User: Which surface does this 64-residue minibinder cover on its target, a GRF-type zinc finger protein from Artemisia annua?

Target: MVRCPRCNAIGIIKTSWTDINPERRFYCCSKRGTNHGIIDWYDPPICERAAQIIPELLRNMNSLQASVARYQGEARRMKIMLGCTWLVLVLYFLVK

Starting binder: PEELEQQLEQQMRFAKAFLEAHRREELEAAGGSPAERRRLEREDEEILRIVYRILKRRLEAAAQ

Predicted starting complex, target first:
């Protein structure tokens, strides 16, 4: 059982999202309203290459997802316009 | 749950392809020794494990 050295509260596991420690778990103090810092790391340190690549990979993945959402919206609007135009043409010829 | 697993699998395929391309570029710049290649492959496996946990957590949070 891990305990905070400053207040002897039970340590809880939280996750780091820094560039150096992406998705690296650590023990911290469970006492609310205080910042007693990191007690110890649960996961080992990552290699330097991982620290450089992971942020870039996630950024590219987010950018790609945003681009896909934009293209899907544009495609949907174009389909609606074409469908409405075609429907109007069909109705016009049927009435004639 | 099955849609989340499909999304996770698709994202992991992208991550794998990104790492393979990045590794290939690094090896071309470094002269491509077999020892360096094996080391980079082992590091890529570590990166994929970390990325898997990150992506799984993000998808589970979005589902709540």
């Amino acid at each position: 059982m891990v305990r905070c050295p400053r207040c002897n509260a039970i340590g809880i596991i939280k996750t780091s999202w820094t560039d150096i420690n992406p998705e690296r778990r650590f023990y911290c103090c469970s006492k609310r309203g205080t910042n007693h810092g990191i007690i110890d790391w649960y996961d080992p340190p990552i290699c330097e290459r991982a620290a450089q690549i992971i942020p870039e990979l996630l950024r590219n993945m987010n950018s790609l997802q945003a681009s896909v959402a934009r293209y899907q919206g544009e495609a949907r609007r174009m389909k609606i316009m074409l469908g409405c135009t075609w429907l109007v043409l069909v109705l016009y010829f049927l009435v004639k | 749950p099955e849609e989340l697993e499909q999304q996770l699998e698709q994202q992991m395929r992208f991550a794998k392809a990104f790492l393979e391309a990045h590794r290939r570029e690094e090896l071309e710049a470094a002269g491509g020794s077999p020892a360096e290649r094996r080391r980079l492959e082992r590091e890529d496996e570590e990166i994929l494990r970390i990325v898997y946990r990150i992506l799984k957590r993000r998808l589970e949070a979005a589902a709540q």

Model: Its two helices lie along a target helix, from Arg49 through a hydrophobic stretch to Leu64, and reach a neighbouring patch around target Trp17, Pro22 and Glu23. All structures and binding effects here are computed, not measured.

User: Binder Glu43 touches target Cys47 and Arg49, and binder Arg57 touches target Trp17. Does Glu43Tyr/Arg57Tyr weaken binding?

Model: Yes, it is predicted to. No reliable bound arrangement emerges, so contacts cannot show which substitution is responsible. The start remains the running best.

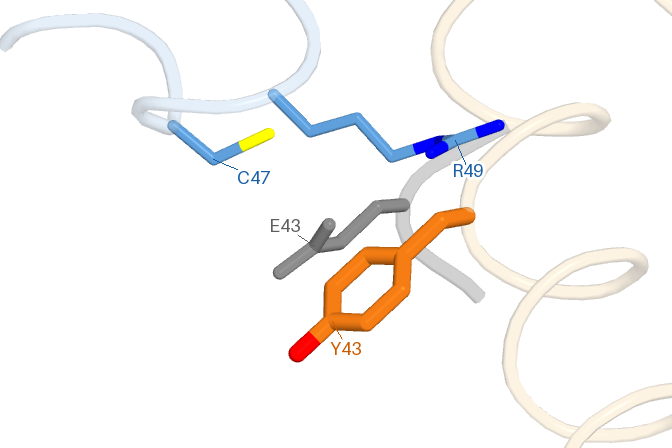
Glu43Tyr beside target Cys47 and Arg49, with the old side chain gray, the new one orange and target residues blue. These views use one predicted model apiece and draw its polar contacts as dashes; some don't hold up in repeat predictions, and the text doesn't count them.

User: Binder Leu55 rests on target Met61. Does Leu55Val make the association less stable?

Model: No, predicted stability is about the same, and leucine stays. Valine only grazes Met61, suggesting that this contact contributes little.

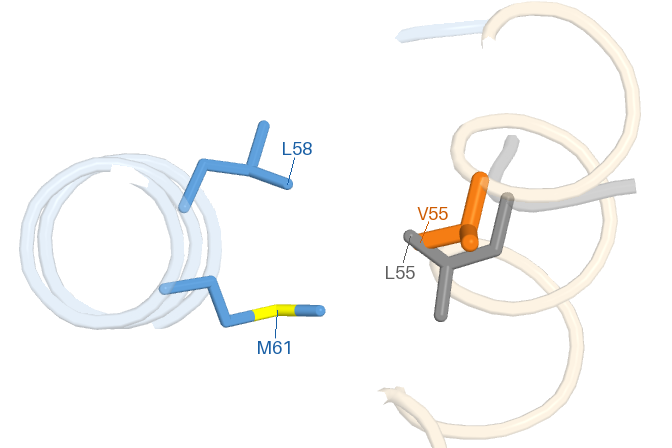
Leu55Val with target Leu58 and Met61.

User: Binder Glu26 packs and forms a salt bridge with target Arg49, while binder Ile54 touches target Trp17 and Leu58. Is Glu26Asp/Ile54Leu bad news for binding?

Model: Neither good nor bad, by prediction, and the pair is not kept. The shorter aspartate retains the salt bridge without the packing, and leucine touches the same two residues, so the chemistry changes little.

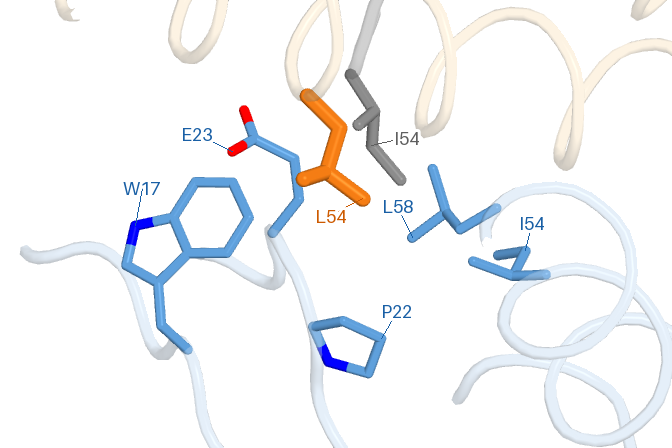
Binder Ile54Leu among target Trp17, Pro22, Glu23, Ile54 and Leu58.

User: How does Leu55Ala, cutting back the side chain on target Met61, affect recognition?

Model: Predicted recognition is essentially the same, so the start stands. Alanine hardly reaches Met61, but binder Val51 now meets target Leu57 and Met61, perhaps compensating.

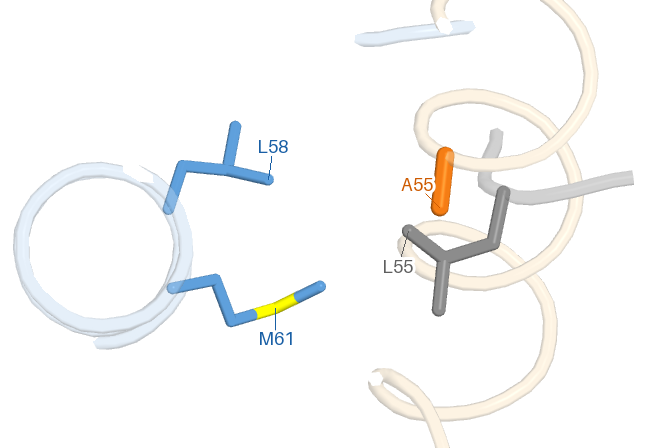
Leu55Ala with target Leu58 and Met61.

User: Binder His22 lies against target Ile53, and binder Arg57 against target Trp17. Does His22Ala/Arg57His weaken binding?

Model: No, it strengthens predicted binding, and this design becomes the running best. Ala22 has no steady target contact, while His57 stays against Trp17. Binder Phe18, Val51 and Ile54 gain contacts with target Ile53, Leu57 and Pro22, respectively. Histidine's compact ring may suit the tryptophan, but neither substitution can take sole credit.

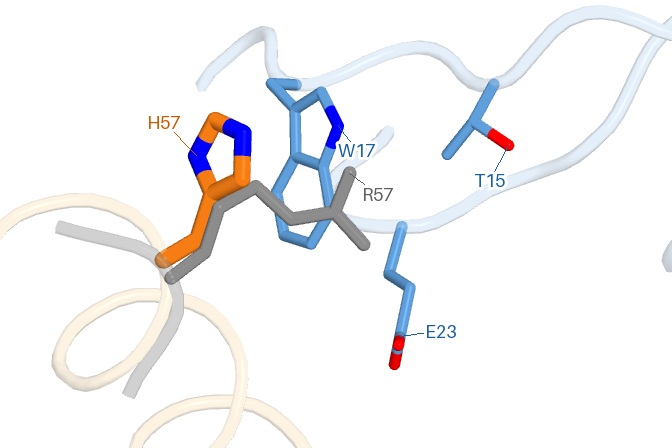
Arg57His near target Thr15, Trp17 and Glu23.

User: Binder Ile54 now touches target Trp17, Pro22 and Leu58. Does Ile54Leu alone destabilise the association?

Model: No, the modelled association becomes more stable, and the substitution is kept. Leucine holds Trp17 and Pro22 but leaves Leu58. Binder Arg58 gains a hydrogen bond to the Trp17 backbone, and binder Val51 shifts from target Leu57 to target Ile54. Leucine's different branching may seat the helix better against this loop. It brings no gain alongside Glu26Asp in the starting binder, so the benefit seems to depend on context.

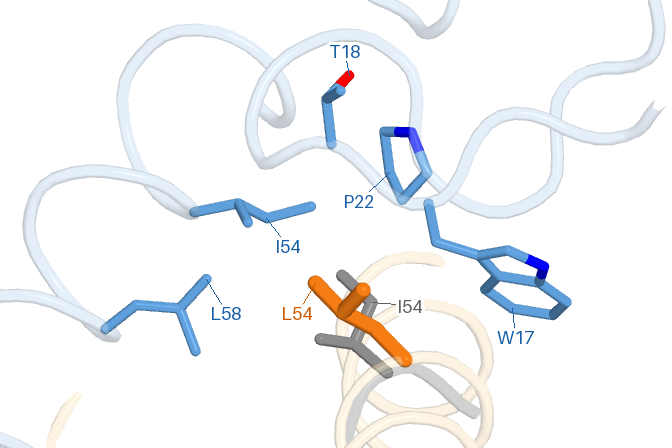
Binder Ile54Leu among target Trp17, Thr18, Pro22, Ile54 and Leu58.

User: Binder Phe14 covers target Asn60, Met61 and Leu64, while binder Arg23 just brushes target Arg49. Is Phe14Asn/Arg23Lys bad news?

Model: Yes, predicted binding is far worse, and the pair is dropped. Asn14 reaches only Leu64, while Lys23 remains marginal. Losing a large ring over hydrophobic side chains is the likelier cause, though that change is not isolated.

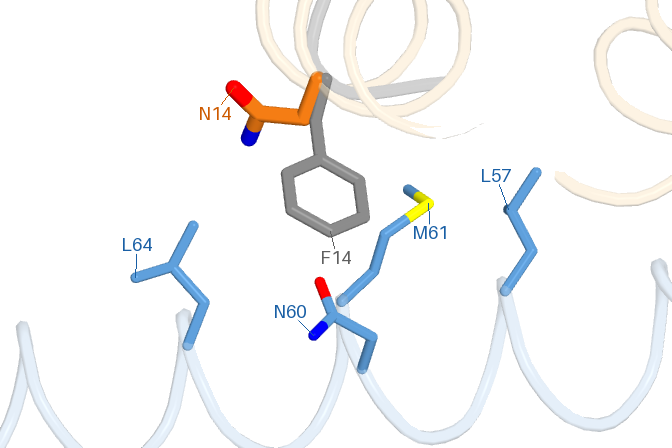
Phe14Asn facing target Leu57, Asn60, Met61 and Leu64.

User: Binder Ile50 sits against target Pro22 and Ile54. What does Ile50Leu do to recognition?

Model: Predicted recognition improves, making this the running best. Leucine keeps both contacts, and binder Arg49 gains a salt bridge to target Glu23. The same hydrophobic volume in a different shape may let the neighbouring charges pair.

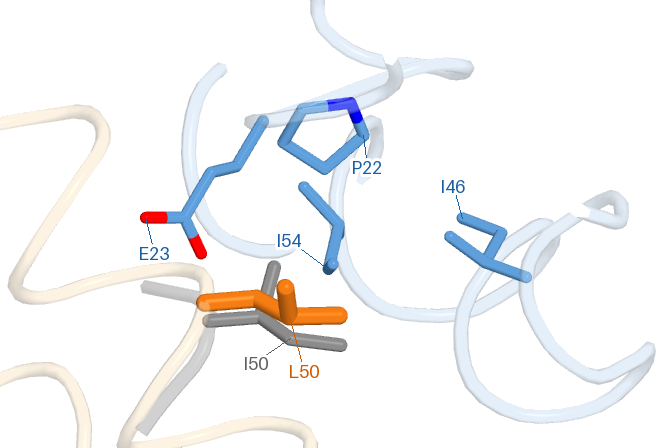
Ile50Leu with target Pro22, Glu23, Ile46 and Ile54.

User: Does Leu50Phe, at that same contact with target Pro22 and Ile54, weaken binding?

Model: Yes, predicted binding falls sharply, so leucine stays. The ring adds a contact with target Ile46, but binder Phe14, Glu43 and Ile47 lose their packing against target Leu57, Arg49 and Ile54, respectively. Its bulk probably disturbs the fit along the target helix.

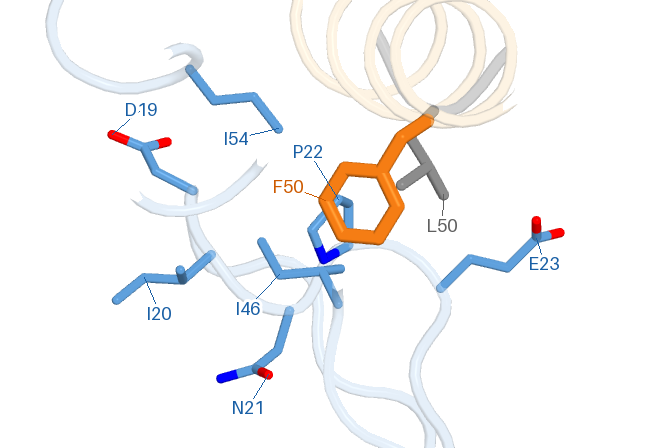
Leu50Phe among target Asp19, Ile20, Asn21, Pro22, Glu23, Ile46 and Ile54.

User: Binder Glu43 forms a salt bridge with target Arg49, and binder Leu54 meets target Trp17 and Pro22. Does Glu43Arg/Leu54Phe make the association less stable?

Model: Yes, far less stable by prediction, and neither is kept. The binder cannot be placed with confidence, so repulsion from target Arg49 and crowding by phenylalanine are only possibilities.

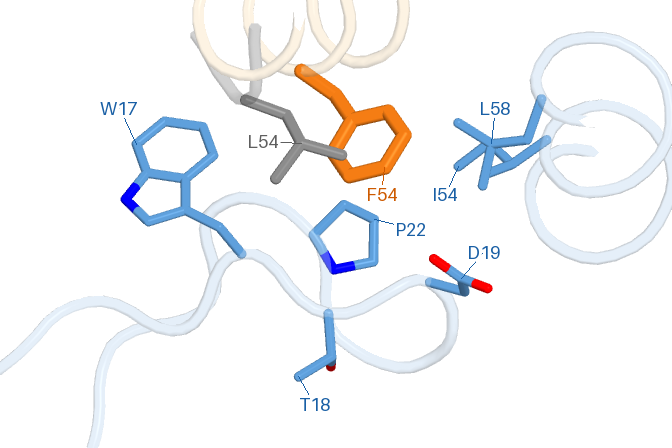
Leu54Phe among target Trp17, Thr18, Asp19, Pro22, Ile54 and Leu58.

User: Binder Phe18 spans target Ile53, Glu56, Leu57 and Asn60, and binder Asp44 pairs with target Arg49. Is Phe18Ser/Asp44Pro bad news?

Model: Yes, very bad news for predicted binding, and the design is discarded. There is no trustworthy complex to inspect. Serine removes a broad hydrophobic surface, while proline removes a charge and can disrupt a helix, so either could be responsible.

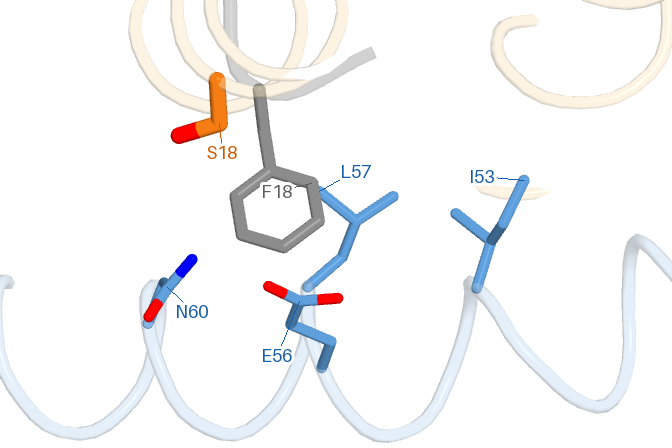
Phe18Ser facing target Ile53, Glu56, Leu57 and Asn60.

User: Binder Arg53 makes a salt bridge with target Glu23. How does Arg53Asn affect recognition?

Model: It looks essentially the same in the prediction, and arginine stays. Asparagine hydrogen-bonds to Glu23 and touches target Trp17, which may offset the lost bridge.

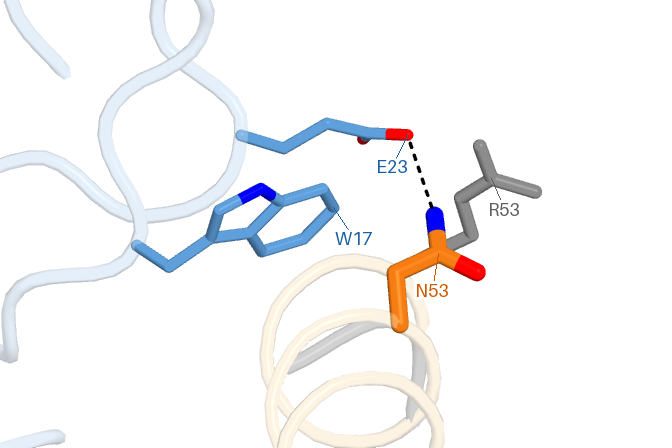
Arg53Asn with target Trp17 and Glu23.

User: Binder Gln7 scarcely reaches target Gln65. Does Gln7Leu weaken binding?

Model: No, predicted binding looks unaffected, and glutamine stays. Leucine also only skims Gln65, so this position is probably too peripheral to matter much.

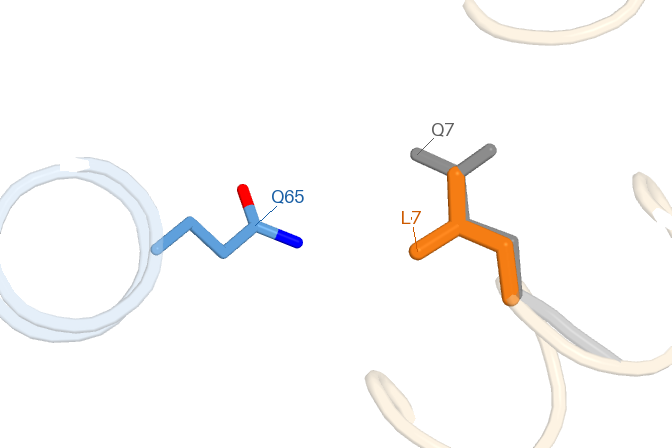
Gln7Leu near target Gln65.

User: Does Leu55Asn, at the binder's contact with target Met61, destabilise the association?

Model: No, computed stability is about the same, and the running best is unchanged. Asparagine only brushes target Leu58 and Met61. As with valine and alanine, the result suggests that little depends on this side chain.

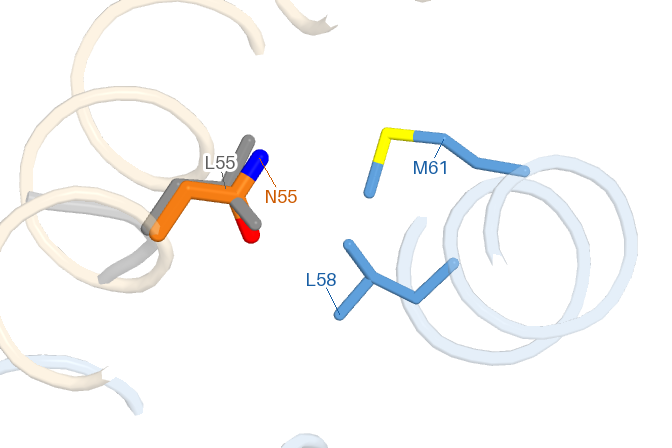
Leu55Asn with target Leu58 and Met61.

User: Binder Leu40 leans on target Arg49. Is Leu40Val bad news?

Model: Neither good nor bad for predicted binding, and it is not adopted. Valine makes only glancing contact, and binder Glu43 loses its salt bridge to that arginine. The binder's other nearby acids may suffice.

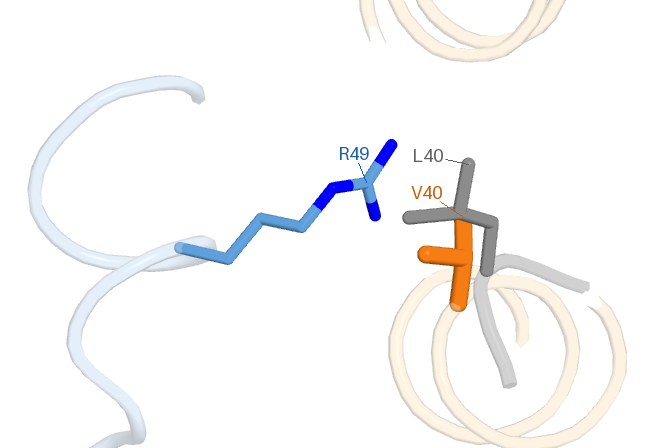
Leu40Val beside target Arg49.

User: How does Phe18Met, replacing the ring on target Ile53, Glu56, Leu57 and Asn60, affect recognition?

Model: Predicted recognition suffers, so phenylalanine stays. Methionine keeps only Leu57 and Asn60, and binder Phe14 loses target Leu57. A slender hydrophobic chain apparently cannot cover this surface as the flat ring does.

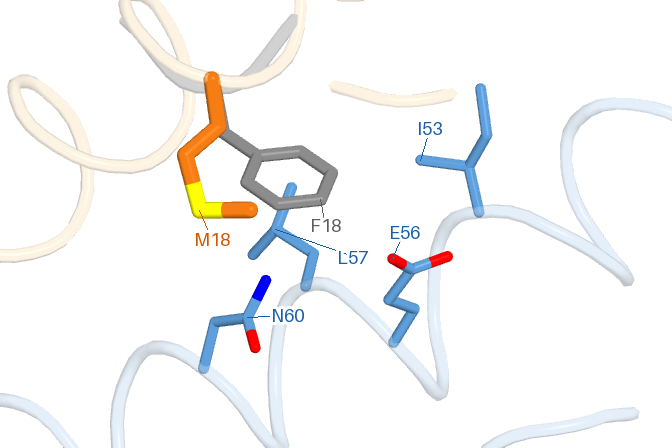
Phe18Met facing target Ile53, Glu56, Leu57 and Asn60.

User: Binder Arg58 hydrogen-bonds to the backbone of target Trp17 and forms a salt bridge with target Asp19. Does Arg58Val weaken binding?

Model: Yes, the predicted loss is large, and arginine stays. No dependable placement emerges, but valine's side chain can make neither interaction, suggesting that arginine anchors the binder to this loop.

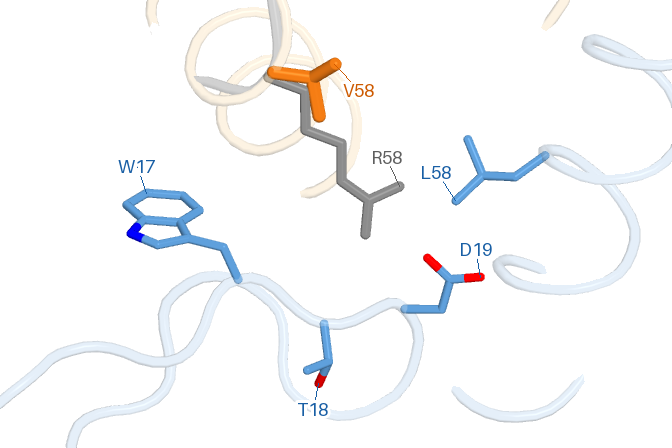
Arg58Val laid onto the earlier design's pose, with target Trp17, Thr18, Asp19 and Leu58.

User: Does Leu40Tyr, where the binder leans on target Arg49, make the association less stable?

Model: No, expected stability is about the same, and leucine stays. Tyrosine lies against the arginine and adds a hydrogen bond involving backbone. With valine also neutral, this position seems tolerant of size.

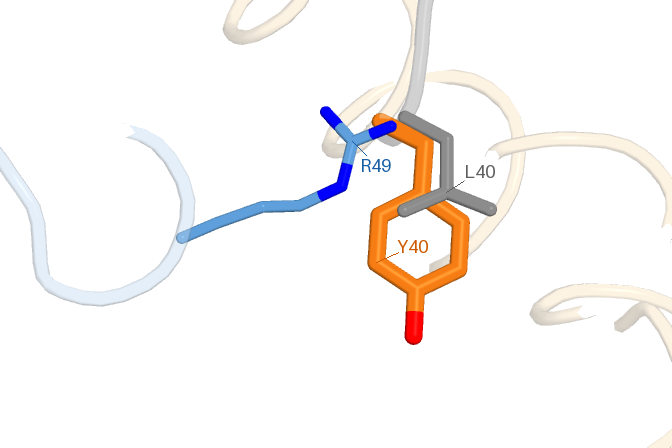
Leu40Tyr beside target Arg49.

User: Binder His57 both touches and hydrogen-bonds to target Trp17. What does His57Val do to recognition?

Model: Predicted recognition suffers, and histidine stays. Valine still touches Trp17 but lacks the hydrogen bond, and binder Leu54 loses target Pro22. Histidine's polar ring probably supplies something that hydrophobic contact alone does not.

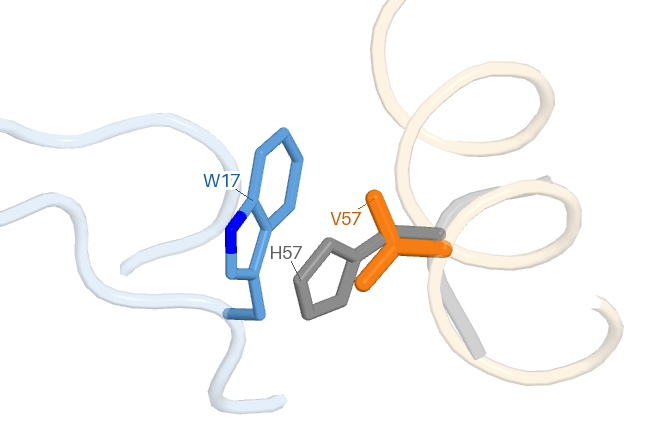
His57Val beside target Trp17.

User: Which design is best overall?

Model: The one carrying His22Ala/Ile50Leu/Ile54Leu/Arg57His. It is predicted to bind far better than the start, with a confidently modelled interface.

Final binder: PEELEQQLEQQMRFAKAFLEAARREELEAAGGSPAERRRLEREDEEILRLVYRLLKHRLEAAAQ

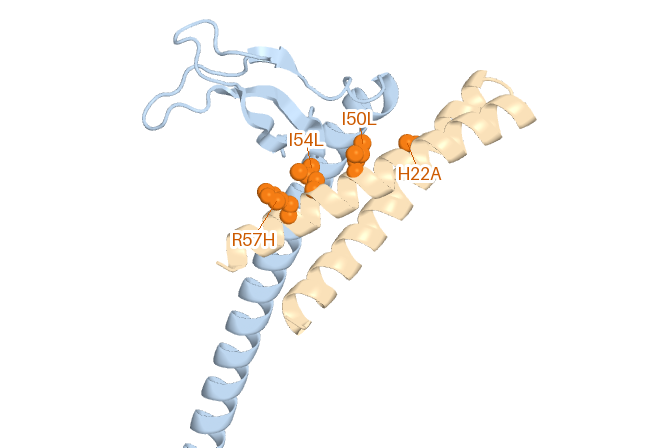
The whole final complex, with the target pale blue, the binder pale orange and side chains that differ from the start as orange spheres.

User: What does this target want from a binder?

Model: Along the target helix, the predictions favor broad aromatic side chains at binder position 18 and probably 14, with binder Ile47 and Val51 adding hydrophobic contact. Acids at binder positions 26, 43 and 44 surround target Arg49, though not every bridge appears necessary.

Against target Pro22, they favor leucine at binder position 50 and, in this context, 54. The target's Trp17 and Asp19 are best served by polar partners: histidine at binder position 57 and especially arginine at 58. Binder positions 7, 40, 53 and 55 tolerate the substitutions tried.

The predictions argue against phenylalanine at binder position 50, giving up the ring at 18, and valine at 57 or 58. On evidence from paired substitutions only, they also discourage a small polar residue at 14, tyrosine at 43 or 57, arginine at 43, proline at 44 and phenylalanine at 54.